Designing a minibinder against a PadR-type transcription regulator

The target was a protein containing the N-terminal domain of a PadR transcription regulator, and the sequence used may represent just one domain of it. The binder was a helical miniprotein of 65 residues.

Target sequence: MTFNTGAALLDAVVLAVVSKEGTYGYKITQDVRSIVEVSESTLYPVLRRLQKDSCLETYDMEFAGRNRRYYKITPNGMIRLDGYRREWKLYRKNIEHVLFGEN

Starting binder: SAELQAKIDEAIRLLIERGQERELRKFLRHIRGALGAGDEELGETIVNYVLDMIYEEIEADRAAQ

Predicted structure:
């Protein structure tokens, strides 16, 4: 898996948010937007792609008399998230080396 | 699907009732794009997001009364 600072970062952040607790799409988007400056229209394809890739799955639960769609991370999603975490550690170390110099 | 269309109709109705013309135009643009591409799951993603947003706004308004 090759890390890409744009698309891979959004995928990793979304997976990390959902991995903490299964939740609904509006909540996921609000949580992600509190960290990364992106529009909701940018995040719709991310959620759709991660679902299509079987990294997220959906289920419906009743909430306030309505069915609400929740997302939860799958085992495949956890594997992908762990991969992103490893790539981020290498990426972060290299960037920090340049920005702050060698230790 | 009939369920997706019912959700779309509900979102439109609520946005009109609440006078949210900018949100309505934005929703229509996004949902038309998804359906025009034949991607019903993307359409579900969009409409569920918008309905969640609307209902949370409604609950926030009630809590402020």
């Amino acid at each position: 898996m090759t890390f890409n600072t744009g698309a891979a970062l959004l995928d990793a952040v979304v997976l990390a948010v959902v991995s903490k607790e299964g939740t609904y799409g509006y909540k996921i988007t609000q949580d992600v937007r509190s960290i990364v400056e992106v529009s909701e229209s940018t995040l719709y394809p991310v959620l759709r792609r991660l679902q299509k890739d079987s990294c997220l799955e959906t289920y419906d639960m009743e909430f306030a008399g309505r069915n609400r769609r929740y997302y939860k991370i799958t085992p495949n999603g956890m594997i992908r998230l762990d991969g992103y975490r490893r790539e981020w550690k290498l990426y972060r170390k290299n960037i920090e080396h340049v920005l702050f110099g060698e230790n | 699907s009939a369920e997706l269309q019912a959700k779309i109709d509900e979102a439109i109705r609520l946005l009109i009732e609440r006078g949210q013309e900018r949100e309505l135009r934005k929703f229509l643009r996004h949902i038309r794009g998804a359906l025009g591409a034949g991607d019903e799951e993307l359409g579900e993603t969009i409409v569920n997001y918008v309905l969640d947003m609307i209902y949370e706004e409604i609950e926030a308004d009630r809590a402020a009364q």

The site had two parts. Target helices supplied Y26, T29, E40, S41, Y44, L47 and R48, a largely aromatic and aliphatic surface with charges around it. Alongside, the target's strands carried F63 and the positively charged R66, R68 and R69, with Y24 in a nearby loop. The starting binder laid its third helix across this site, with further contacts from its second helix and the loop between them.

All structures and outcomes here are a model's predictions, plausible but untested by experiment. Each design was made from the best one so far, the parent, and compared with it.

Design 1. N48D left the prediction about where it was. In the third helix, the binder's asparagine had rested against target R69, and aspartate turned that contact into a salt bridge. The charges were complementary, but exposed ion pairs compete with water and often add little. The starting binder remained the parent.

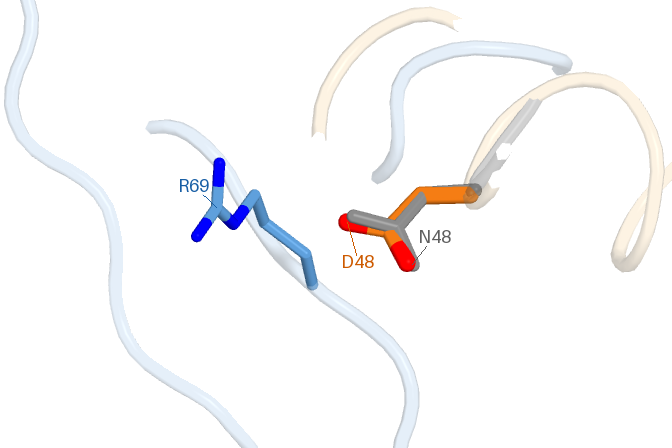
The binder's N48D substitution beside target R69, with the old side chain in gray, the new one in orange and the target in blue. These views use one predicted model apiece and draw its polar contacts as dashes; the discussion ignores those that don't recur across predictions.

Design 2. V50W performed much like the parent in silico. The third-helix valine had only grazed target Y44, whereas tryptophan hydrogen-bonded to it, as did binder H30. Meanwhile, binder E44 lost its salt bridge to target R69. Gains and losses may have cancelled, and the substitution was not kept.

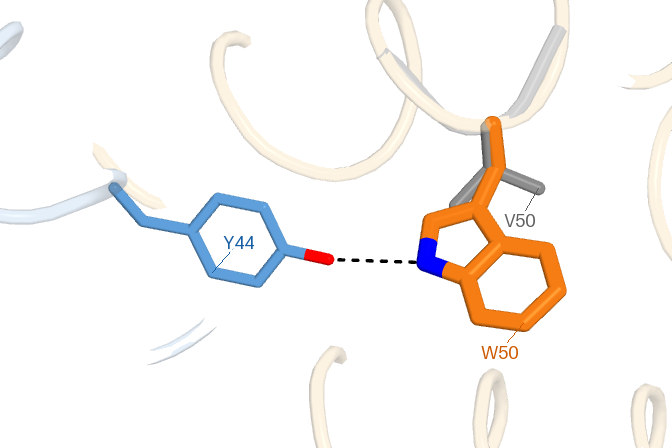
V50W on the binder, shown with target Y44.

Design 3. E44D/N48E came out behind in the prediction. The shorter acid at binder position 44 still paired with target R69, and the new glutamate at 48 lay against that arginine while forming a salt bridge with target R66. Binder Y49 gained a hydrogen bond to target E40, but binder T45 lost its packing on target Y44. Perhaps that packing mattered more than the added polar contacts. The pair was dropped.

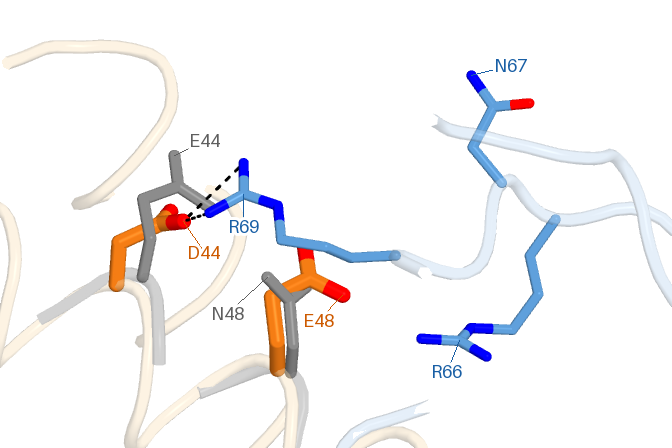
E44D/N48E with target R66, N67 and R69.

Design 4. With E44D/T45I, the modelled interface improved greatly. Binder D44 kept the salt bridge to target R69. Threonine at 45 had touched target Y44 and L47, and isoleucine extended this to target R48, although binder E41 lost a hydrogen bond to target Q51. Isoleucine is branched like threonine but larger and wholly nonpolar, which plausibly suited a patch made of a ring, a leucine and an arginine's hydrocarbon stem. Neither substitution was tested alone, so the credit belonged to the pair. This became the parent.

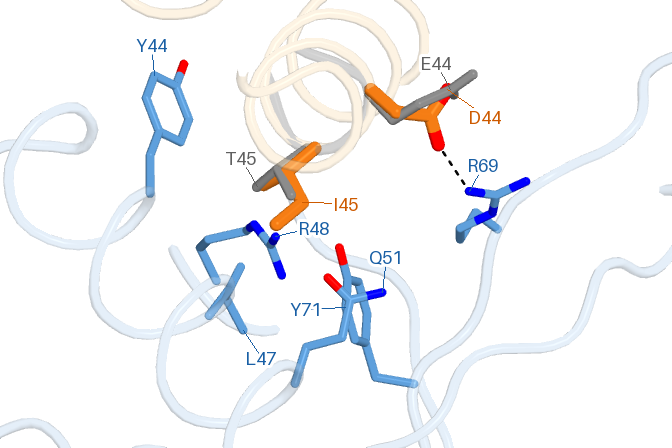
E44D/T45I among target Y44, L47, R48, Q51, R69 and Y71.

Design 5. Y49F/D52P underperformed by a wide margin in silico. In the parent, binder Y49 lay against target Y26, T29, E40 and Y44, while binder D52 touched target Y24 and Y26 and paired with R68. Afterwards, the model could not place the binder reliably, so there were no new contacts to interpret. Proline in mid-helix breaks backbone hydrogen bonding and was the likelier culprit, though the loss of the tyrosine hydroxyl was not tested separately. Both were discarded.

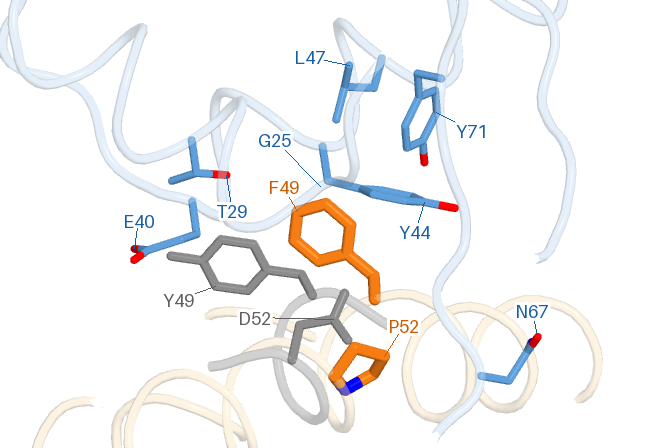
Y49F/D52P with target G25, T29, E40, Y44, L47, N67 and Y71.

Design 6. M53R was level with the parent by the score. Late in the binder's third helix, arginine leaned on target Y26 just as methionine had, and binder E41 regained its hydrogen bond to target Q51. Both side chains are long and flexible, which may explain why either could cover the ring. The parent stayed unchanged.

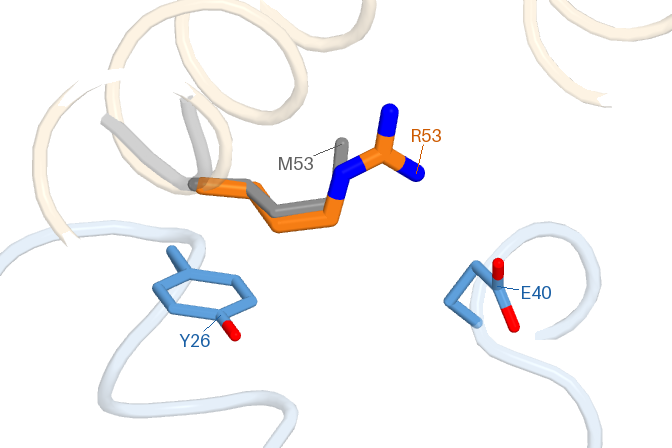
M53R near target Y26 and E40.

Design 7. D44Q/M53E came out even in the prediction. Glutamine at binder position 44 gave up the salt bridge and scarcely reached target R69, while glutamate at 53 still lay on target Y26. Elsewhere, binder D52 paired with target R66, and binder E41 hydrogen-bonded to target Q51. Position 53 had now accommodated neutral, positive and negative side chains, suggesting that its charge mattered little. Neither change was carried forward.

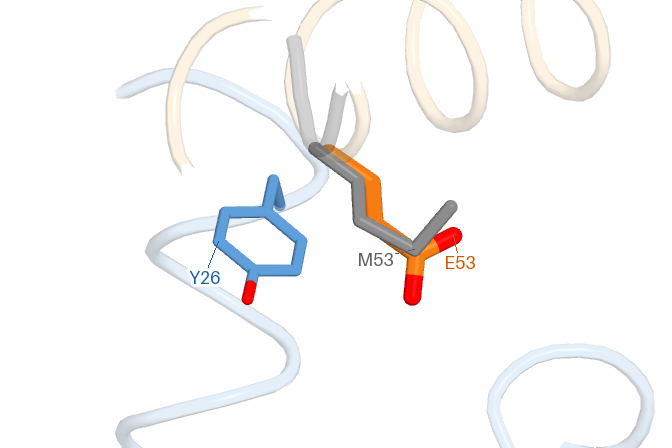
The M53E substitution against target Y26.

Design 8. After H30D/E41I, the modelled interface was no better and no worse. In the binder's second helix, histidine had packed against target S41 and Y44, which the smaller aspartate hardly reached. Isoleucine at the start of the third helix took over the glutamate's contact with target R48, and binder K26 gained a hydrogen bond to target S41. Either these positions were tolerant or the effects offset each other. The parent was retained.

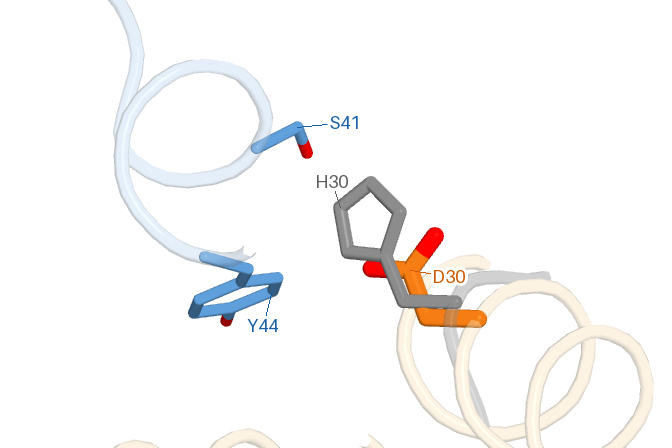
The H30D substitution beside target S41 and Y44.

Design 9. M53R/E56D outperformed the parent in silico. Binder R53 kept the contact with target Y26. Aspartate at 56 did everything glutamate had done, hydrogen-bonding to target Y24, packing on Y24 and Y26, and pairing with R68. The contacts therefore did not explain the gain. Since M53R alone had been neutral on this same parent, the benefit probably came from E56D or from the combination; a shorter acid may hold the same partners with less loss of freedom. Both substitutions entered the new parent.

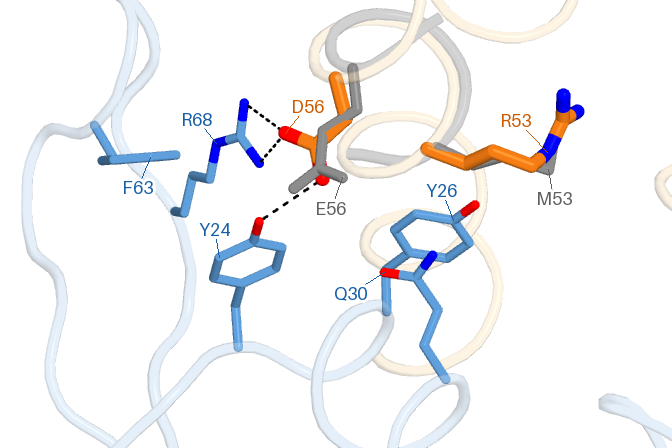
M53R/E56D with target Y24, Y26, Q30, F63 and R68.

Design 10. D44R made no appreciable difference to the score. Reversing this binder charge removed its salt bridge and left it only brushing target R69. However, binder E41 picked up a salt bridge to that arginine, and binder K7 no longer sat near its like charge. A neighbouring acid could apparently stand in. Aspartate stayed at 44.

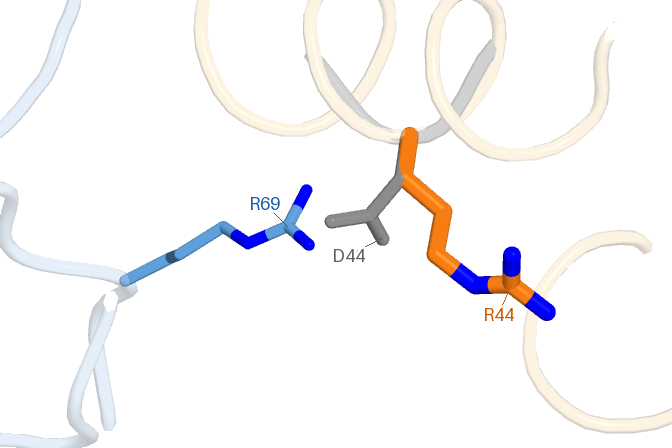
D44R next to target R69.

Design 11. D56W was inferior by the score. The binder's tryptophan still packed on target Y26, but lost the aspartate's hydrogen bond and packing with target Y24 and its salt bridge to R68. A new contact between binder N48 and target R69 did not make up for this. Despite the nearby aromatic rings, the position seemed to call for an acid's polar interactions more than for bulk. The tryptophan was rejected.

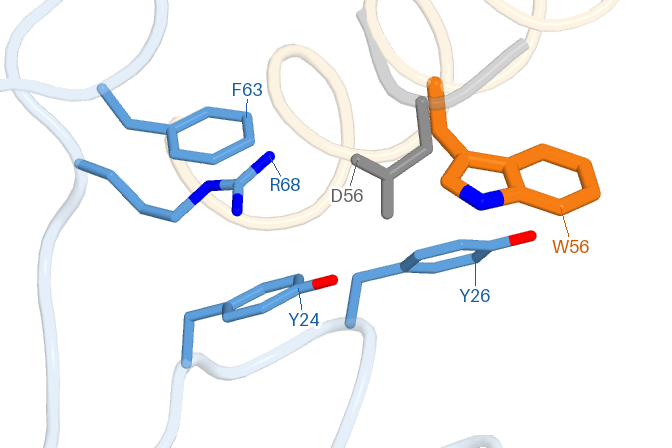
D56W among target Y24, Y26, F63 and R68.

Design 12. With K26E/I46L, the modelled interface deteriorated sharply. Binder K26, in the second helix, had paired with target E40; glutamate offered a like charge and made no lasting contact. Leucine at binder position 46 still touched target Y44, but binder H30 and I45 both lost their packing on that ring. Charge repulsion, a changed fit around the tyrosine, or both could have been responsible. Neither substitution was kept.

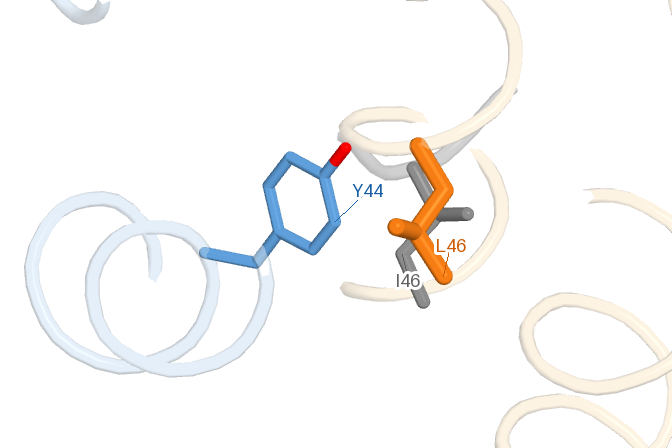
The I46L substitution against target Y44.

Design 13. K7R/Y49E finished alongside the parent in the prediction. In the binder's first helix, arginine remained a like charge near target R69. Glutamate at 49 lost the tyrosine's contact with target E40, but still packed on target Y26, T29 and Y44 and hydrogen-bonded to the last two. Binder D52 also gained hydrogen bonds to the backbone of target G25 and Y26. Position 49 thus appeared not to need an aromatic ring. The parent did not change.

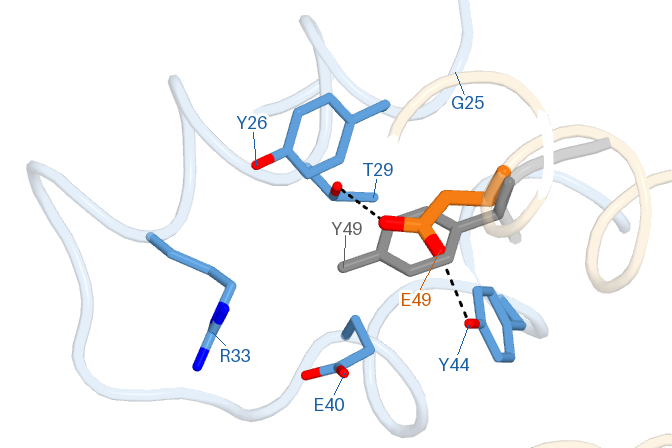
The Y49E substitution with target G25, Y26, T29, R33, E40 and Y44.

Design 14. Y49I came out ahead in the prediction. The binder's isoleucine preserved the tyrosine's contacts with target Y26, T29, E40 and Y44 and added G25. Binder D52 again hydrogen-bonded to the backbone of target G25 and Y26, and binder N48 touched target R69, while binder K26 lost its salt bridge to target E40. A compact side chain may have let the helix settle closer. Because the backbone bonds had also appeared with glutamate, without a net gain, isoleucine's nonpolar fit probably contributed. This design became the parent.

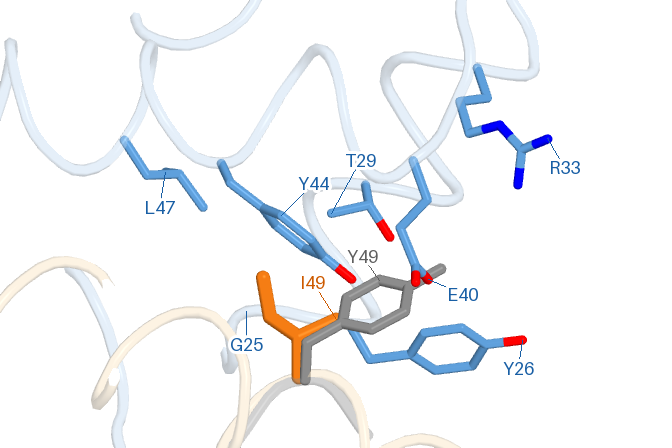
Y49I surrounded by target G25, Y26, T29, R33, E40, Y44 and L47.

Design 15. I45T/R53M, which restored two starting residues, underperformed in silico. Binder I45 had been packing on target L47 and R48, whereas threonine touched only target Y44. Methionine at 53 kept the contact with target Y26. Binder D52 gained a salt bridge to target R68, but binder N48 and I49 lost contact with target R69 and E40, respectively. Given the earlier tolerance at 53, losing the isoleucine was the more probable cause. The parent kept I45 and R53.

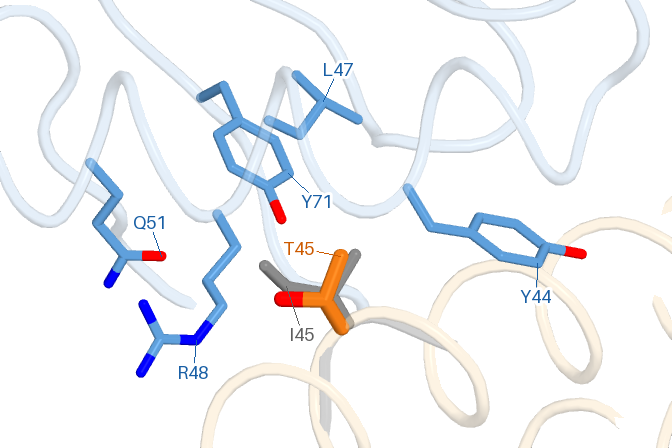
The I45T substitution with target Y44, L47, R48, Q51 and Y71.

Design 16. L42F/Y55D matched the parent by the score. Phenylalanine at binder position 42 added target P45 to the leucine's contacts with Y44 and R48. Aspartate at 55 kept the tyrosine's contact with target R66, formed a salt bridge to it and touched F63. Binder L51 and D52 also gained contacts with target R66 and R68, respectively, while binder N48 lost target R69. The richer interface brought no predicted advantage, for reasons the contacts did not reveal, and the pair was set aside.

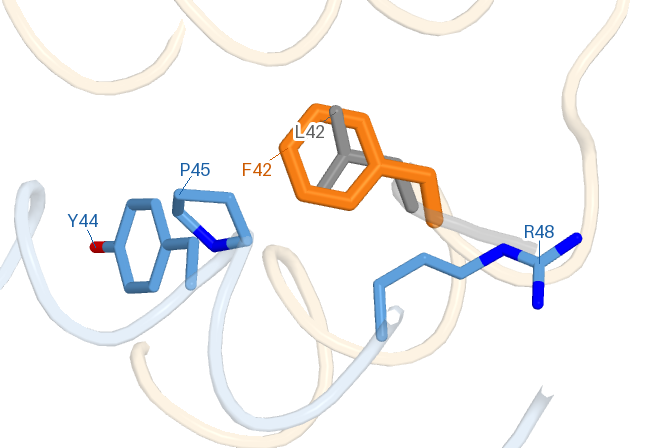
The L42F substitution beside target Y44, P45 and R48.

Design 17. L42V/I49L came out behind in the prediction. The shorter valine at binder position 42 still touched target R48 but no longer reached Y44. Leucine at 49 lost target Y26 while keeping the isoleucine's other partners. Binder H30 lost its packing on target S41 and gained a hydrogen bond to Y44. Each substitution had given up contact with a tyrosine, so either could have accounted for the decline. Neither was adopted.

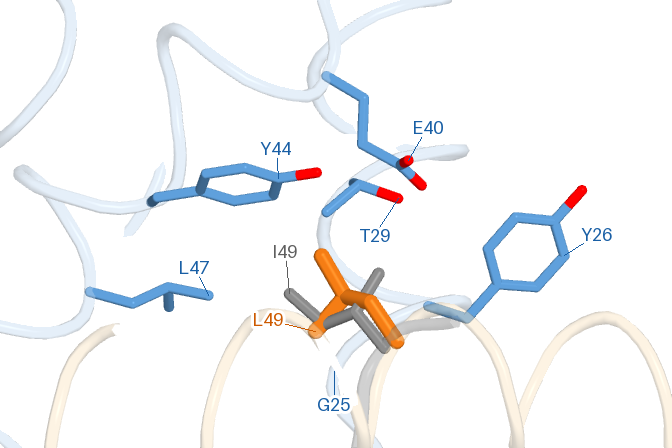
The I49L substitution among target G25, Y26, T29, E40, Y44 and L47.

The best binder overall was design 14, which carried E44D/T45I/Y49I/M53R/E56D. It was far superior to the starting binder by the score, and its interface was predicted with confidence.

Final binder: SAELQAKIDEAIRLLIERGQERELRKFLRHIRGALGAGDEELGDIIVNIVLDRIYDEIEADRAAQ

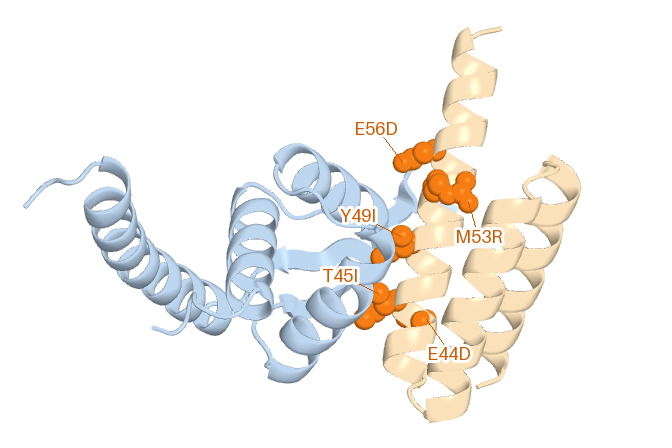
The whole final complex, with the target in pale blue, the binder in pale orange and the side chains that differ from the start as orange spheres.

Taken together, the predictions favored a well-fitted nonpolar face on the binder's third helix. Isoleucine at 49 covered target G25, Y26, T29, E40 and Y44, and isoleucine at 45 lay against target L47 and R48. Binder L42, I46 and H30 completed the packing around target Y44. Further along, the favored designs had short acids: binder D52 hydrogen-bonding to the backbone of target G25 and Y26, and binder D56 engaging target Y24 and R68. Binder position 53 accepted several long side chains against target Y26, and the charge at binder position 44 was negotiable.

The predictions argued against tryptophan in place of the acid at binder position 56. They also disfavored designs with proline at 52, a return to threonine at 45, glutamate at 26 with leucine at 46, or valine at 42 with leucine at 49, although all of these came from paired substitutions. Extra salt bridges to the target's arginines did not by themselves bring a predicted gain. What the model favored was close nonpolar packing around target Y26, Y44 and L47, with acids placed where they could also make specific hydrogen bonds.